Target, a CRM domain-containing protein from Bombilactobacillus: MITPKQRQFLRGQAQKLSPMLQIGKNGITKTVLQQIQWQINAQELIKISILPNSSVQSEELIQQVQKFDTQIQYVQDIGRMVILYKQAPQPSHRHLSLKVKQISR

Starting design, a minibinder of 92 residues: EEELVREFLEARQEAAERGDFDAMGRLLLNFFRRLEEAARRLDAAGLERLKQEMRQFLGTFEYMAEFAGGASPRVREILAEIREVYRRVQAQ

Structure prediction before any mutation:
């Protein structure tokens, strides 16, 4: 579980990100969940856009994503953007999480 | 540029829903070529943001190709072309 200070650091890092995936009229499919997992395993911090034509709420997205992969953690929900964090399962992909680990409580 | 990203993400999602990894790669290649063209008009700060964005999309596609059964020869060819575009943008 990331701490409040670690989450604050991640929110700062997320400002630079472009959305890597959009949630549209088809909502949250298994393909969407799989793509989120691939992206977050590769990048550790991702931004997801929920399009205006979608009935999906950010809380719903966060809950379904965390059911799909319990290691994915919430960082920020602002406007129609959801930011998620996960330590990469492959050590060779761990870059941001190494910095996160250095942040004390 | 924001419009380009949205257009790409929409098309990629459609290809992903039908399991068409070749199409996902071709869409990314086309997107990168359009970003390369846009890059020539950017100042240094804009160019650095663009490079970071391209790195994210490239890295995600590389990860997906690795875990989708070791990537077909066609996907590997497309990936090589995407990497070449990225290299040219980095040289700017």
């Amino acid at each position: 579980m990331i701490t409040p200070k670690q989450r604050q650091f991640l929110r700062g890092q997320a400002q630079k990100l472009s959305p890597m995936l959009q949630i549209g009229k088809n909502g949250i499919t298994k393909t969407v969940l799989q793509q989120i997992q691939w992206q977050i395993n590769a990048q550790e911090l991702i931004k997801i856009s929920i399009l205006p034509n979608s009935s999906v709420q950010s809380e719903e997205l966060i809950q379904q994503v965390q059911k799909f992969d319990t290691q994915i953690q919430y960082v920020q929900d602002i406007g129609r953007m959801v930011i998620l964090y996960k330590q990469a399962p492959q050590p060779s992909h761990r870059h941001l999480s190494l910095k996160v680990k250095q942040i004390s409580r | 540029e924001e419009e380009l990203v949205r257009e790409f993400l929409e098309a990629r999602q459609e290809a992903a829903e039908r399991g068409d990894f070749d199409a996902m790669g071709r869409l990314l290649l086309n997107f990168f070529r359009r970003l390369e063209e846009a890059a020539r008009r950017l100042d240094a700060a804009g160019l650095e943001r663009l490079k970071q964005e391209m790195r994210q999309f490239l890295g995600t596609f590389e990860y997906m190709a690795e875990f989708a059964g070791g990537a077909s020869p066609r996907v590997r060819e497309i990936l090589a072309e995407i990497r070449e575009v990225y290299r040219r943008v980095q040289a700017q």

The target site combines a loop and strand running from K16 to Q22 with a helical face bearing T31, Q35, W38, Q39 and Q43, flanked by Q90 and H93. Binder helix 1 meets target M20, Q22, T29, T31 and Q35, helix 2 touches W38, and helix 3 reaches from S18 to H93. All complexes here are modeled, and the binding outcomes are computed from them rather than measured.

Substitutions are always in the binder. Each mutant is built from and compared with the reference, the best design so far, which is initially the starting design.

The first mutant combines R12F and F21K. R12 hydrogen-bonds to the backbone of target M20, while F21 rests against target W38. Computed binding goes down. F12 only grazes target Q35 and K21 finds no lasting partner, so the two lost interactions probably outweigh new bonds to target Q22 elsewhere.

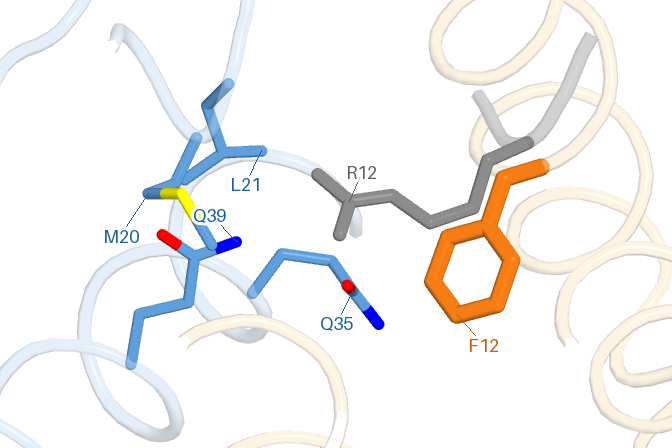
R12F near target M20, L21, Q35 and Q39, with the old side chain gray, the new one orange and target residues blue. Throughout, dashed lines are the polar contacts of just the one model drawn; the description keeps to bonds found in a majority of the models.

R12H and E53R change the same arginine and a glutamate that bonds to and lies against target S18. The result is a predicted loss. R53 still bonds to S18, but H12 merely brushes target Q35, again suggesting that the M20 backbone bond matters.

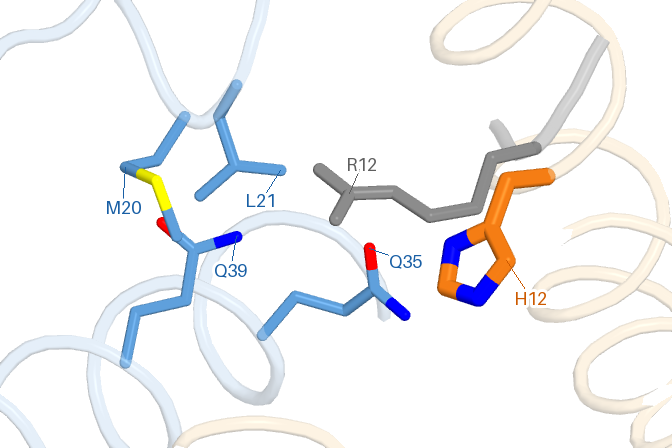
R12H beside target M20, L21, Q35 and Q39.

Next, V5N and L9Q accompany R12H and E53M. V5 skims target P19, and L9 sits against target M20 and Q22. This mutant is predicted to bind worse. N5 and Q9 both gain bonds to the target backbone, while positions 12 and 53 lose their hydrogen bonds. Polar groups must shed water to pair up, so the additions may not repay the losses.

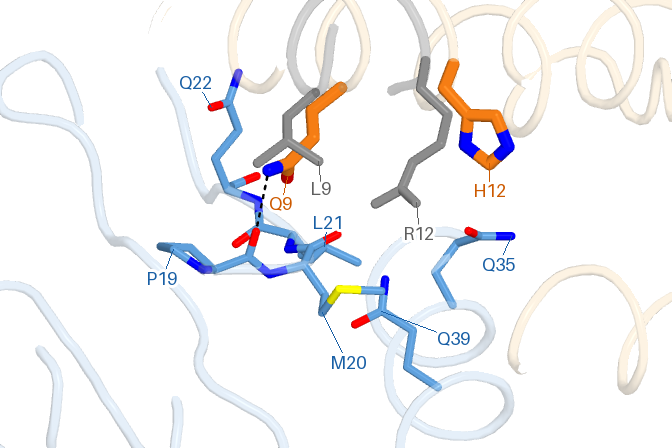
L9Q and R12H with target P19, M20, L21, Q22, Q35 and Q39.

Q13L, A16L, Y63L and M64L introduce leucines on two helices. Q13 bonds to target Q35, which A16 grazes along with T31; Y63 lies against target W38, N41, A42 and H93, and M64 also meets W38. Computed binding drops sharply. The binder cannot be placed reliably, so contacts offer no explanation.

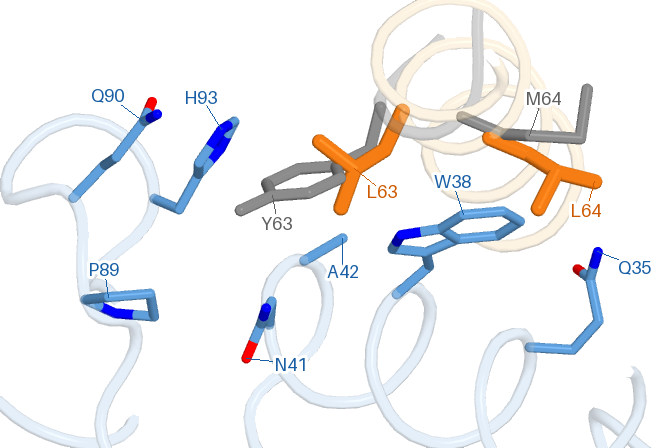
Y63L and M64L amid target Q35, W38, N41, A42, P89, Q90 and H93.

L9V, R12H, Q56R and T60S replace three residues contacting target M20 and a threonine touching target Q39. Together they are predicted to diminish binding. R56 reaches target L17, Q43 and L45, and S60 bonds to target Q39 and Q43. However, H12 disengages, binder E17 loses its bond to target T31, and binder F21 leaves target W38. These losses may mask useful changes on helix 3.

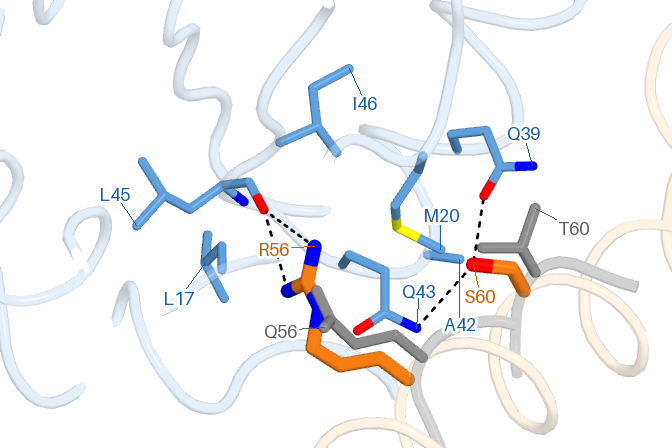
Q56R and T60S with target L17, M20, Q39, A42, Q43, L45 and I46.

R12F returns with F57Q, altering both the bond to target M20 and a ring resting on that residue. Computed binding falls. F12 has no stable partner, Q57 only skims target P19 and M20, and binder E17 loses its bonds to target T29 and T31. A looser hold around M20 is a plausible cause.

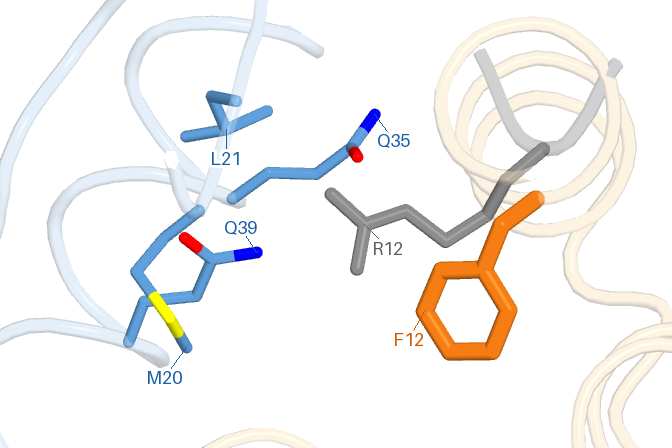
R12F shown with target M20, L21, Q35 and Q39.

L9T and A16P change the leucine against target M20 and Q22 and the alanine near target T31 and Q35. A large predicted loss follows. T9 scarcely reaches its neighbors, P16 makes no lasting contact, and binder E17 separates from target T29. Proline may distort helix 1, though its effect cannot be separated from the reduced packing at position 9.

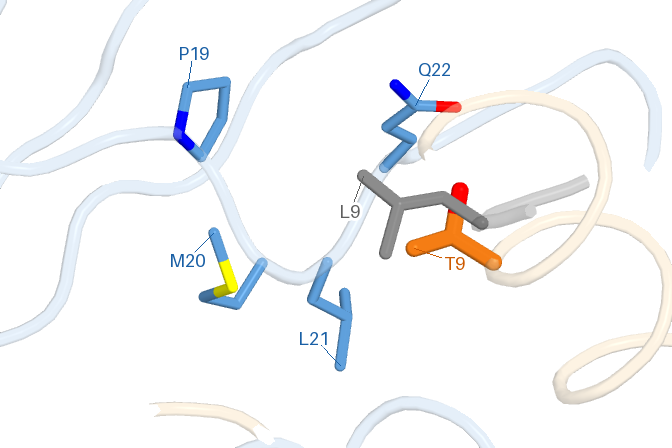
L9T beside target P19, M20, L21 and Q22.

V5L, L9Y, E53L and Y63F alter three residues along the target's S18 to Q22 stretch, plus the tyrosine beside target W38. The mutant is predicted to bind much worse. Y9 bonds to the backbone of target P19, but L5 and L53 make little contact, F63 loses target W38, and binder E17 loses target T29. The cost may be spread across the interface.

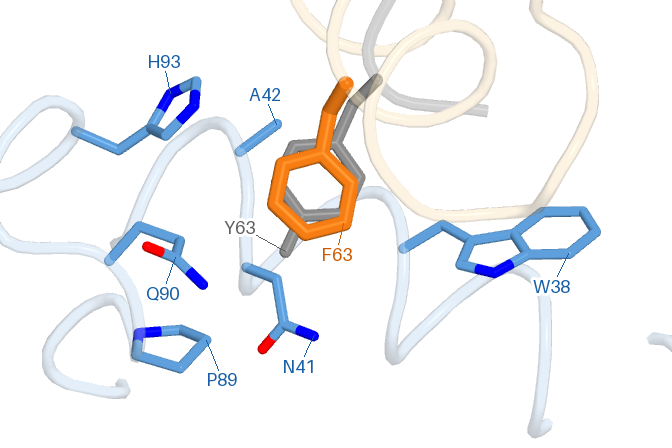
Y63F among target W38, N41, A42, P89, Q90 and H93.

In the mutant R6F, L9A, Q56V and Y63L, the original R6 grazes target Q22, L9 and Q56 touch target M20, and Y63 spans target W38 and H93. Computed binding goes far down. No dependable arrangement emerges, so blaming the smaller side chains at 9, 56 and 63 remains a guess.

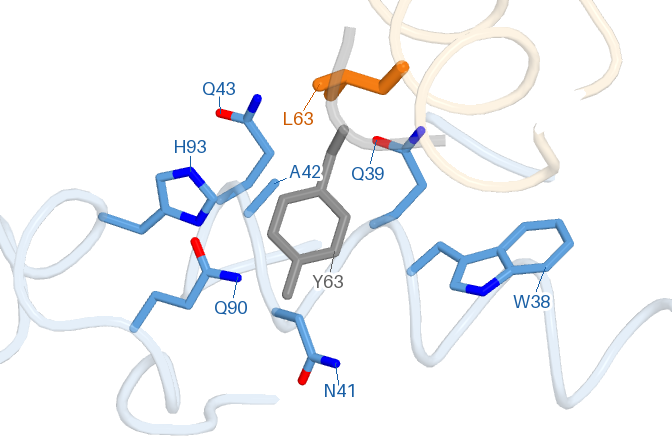
Y63L with target W38, Q39, N41, A42, Q43, Q90 and H93.

E17Q, F21M, Q56I and Y63N change the glutamate bonded to target T29 and T31, a contact with target M20, and two rings against target W38. They are predicted to diminish binding greatly. The modeled placement is too uncertain to show why.

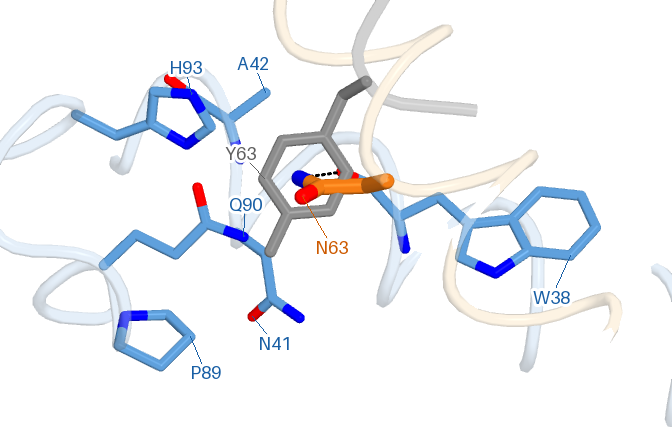
Y63N near target W38, N41, A42, P89, Q90 and H93.

Q56R is now paired with F67Y. Q56 lies against target M20, whereas F67 has no consistent partner. Computed binding goes up, and this mutant becomes the reference. R56 keeps M20, adds packing with target L17 and Q43, and forms backbone-mediated bonds with Q43 and L45. Y67 touches and bonds to target Q90. Arginine's reach and tyrosine's hydroxyl probably extend the interface, this time with R12 intact, though neither can be credited alone.

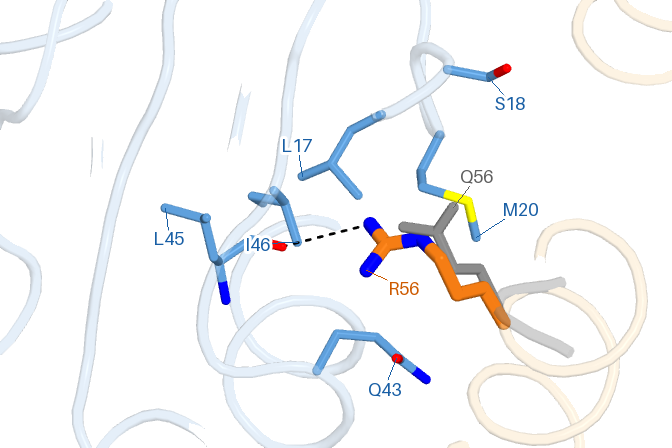
Q56R with target L17, S18, M20, Q43, L45 and I46.

V5L, R6H, L9H and Y63W replace light contacts with target P19 and Q22, the leucine on target M20, and the tyrosine on target W38. The predicted loss is large. H6, H9 and W63 bond to target Q22, P19 and Q90, respectively, while binder Q13 loses its bond to target Q35. The contacts do not readily explain so steep a fall.

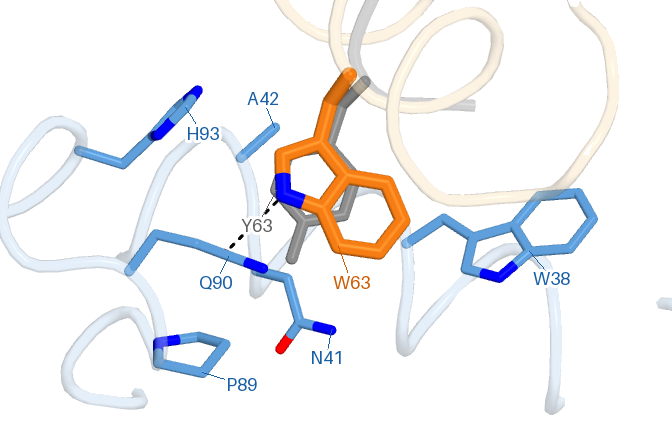
Y63W amid target W38, N41, A42, P89, Q90 and H93.

V5N, Q13M, F57H and T60S come next. V5 grazes target P19, Q13 bonds to target Q35, and F57 and T60 meet target M20, with T60 also touching Q39. The set is predicted to boost binding and joins Q56R and F67Y in the reference. N5 bonds to the P19 backbone, M13 lies against target V32 and Q35, H57 retains M20, and S60 bonds to target Q39 and Q43. Nonpolar packing and small, well-placed polar groups may share the credit.

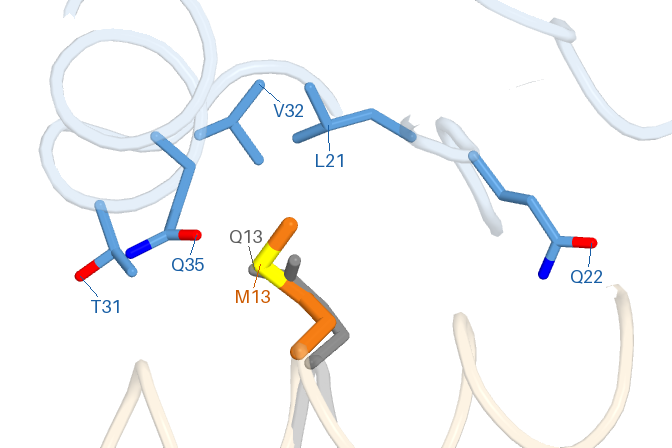
Q13M beside target L21, Q22, T31, V32 and Q35.

A16I and Y63H change an alanine now resting on target Q35 and a tyrosine that now also bonds to target N41. This mutant is predicted to bind worse. Both new residues preserve the packing partners, but H63 lacks the N41 bond and binder M13 loses target V32 and Q35. The missing hydroxyl or crowding by I16 could be responsible.

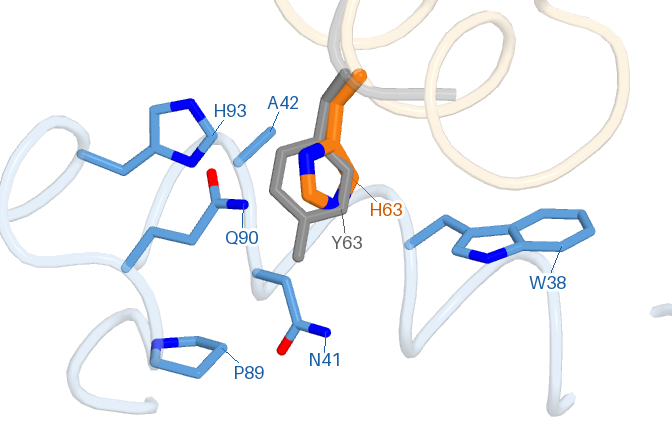
Y63H with target W38, N41, A42, P89, Q90 and H93.

N5Q, F21Y, S60F and Y67P alter the respective partners of target P19, W38, the Q39 and Q43 pair, and Q90. Computed binding declines. Y21 retains W38, but Q5 loses the backbone bond, F60 trades its bonds for packing on W38 and Q39, and P67 lets go of Q90. Lost polar contacts and proline's strain on helix 3 are likely contributors.

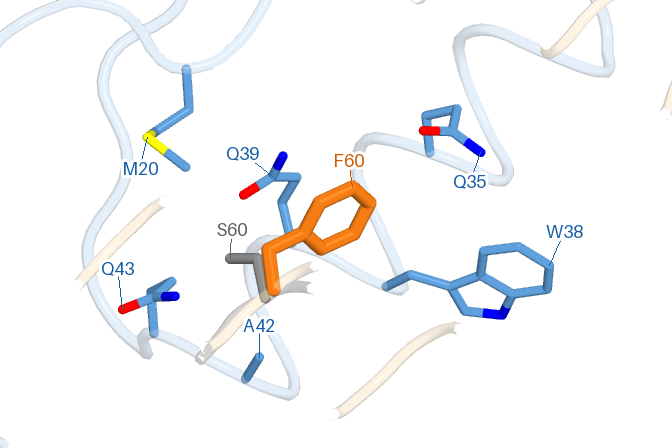
S60F among target M20, Q35, W38, Q39, A42 and Q43.

F21W and R49K change a ring against target W38 and an arginine with no regular target contact. Computed binding stays about level, and the reference is kept. W21 still meets W38 and K49 only brushes target K16, so the larger ring seems to add little.

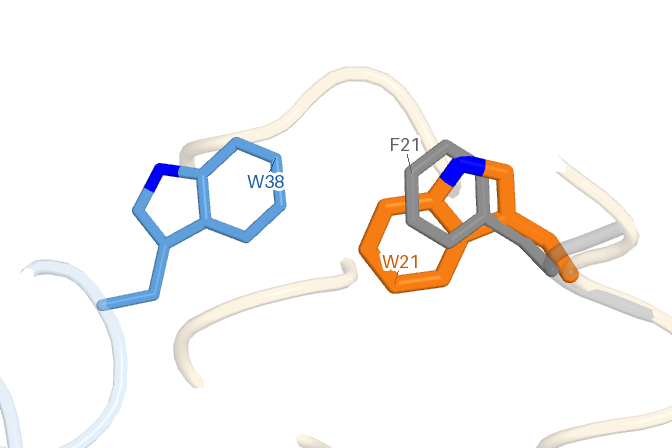
F21W next to target W38.

L27A and Y67E replace a leucine without a stable target partner and the tyrosine lying on target Q90. Predicted binding is essentially unchanged, so neither is carried forward. A27 remains out of contact, while E67 bonds to Q90, perhaps making up for the lost ring packing.

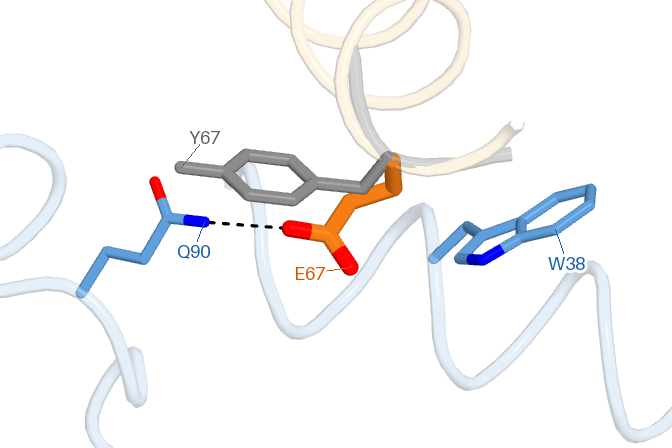
Y67E with target W38 and Q90.

The best design overall carries V5N, Q13M, Q56R, F57H, T60S and F67Y, and is predicted to bind better than the start, with a confidently modeled interface: EEELNREFLEARMEAAERGDFDAMGRLLLNFFRRLEEAARRLDAAGLERLKQEMRRHLGSFEYMAEYAGGASPRVREILAEIREVYRRVQAQ

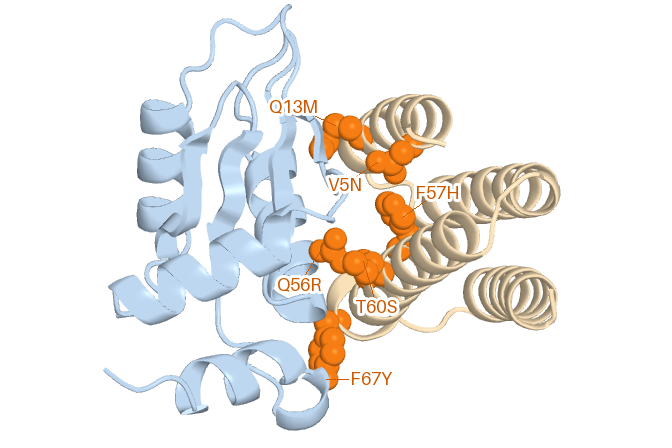
The final complex, with the target pale blue, the binder pale orange and side chains that differ from the start as orange spheres.

On binder helix 1, the predictions favor polar side chains that reach the target's backbone: N5 to P19 and R12 to M20. Nonpolar L9 covers target P19 through Q22, M13 meets target V32 and Q35, and E17 bonds to target T29 and T31. On helix 2, phenylalanine or tryptophan at position 21 suits target W38.

On helix 3, they favor a long arginine at 56 reaching target L17, Q43 and L45, a ring at 57 against target M20, and a small serine at 60 bonding to target Q39 and Q43. Tyrosine at 63 spans target W38, N41, A42 and H93, with binder M64 also on W38. Position 67 appears to accept either tyrosine or glutamate as a partner for target Q90.

The predictions argue against replacing binder L9, R12 or Y63, or placing proline in the contacting helices. Every such mutant shows a predicted loss, even when it gains hydrogen bonds, although each also carries other substitutions that may share the blame.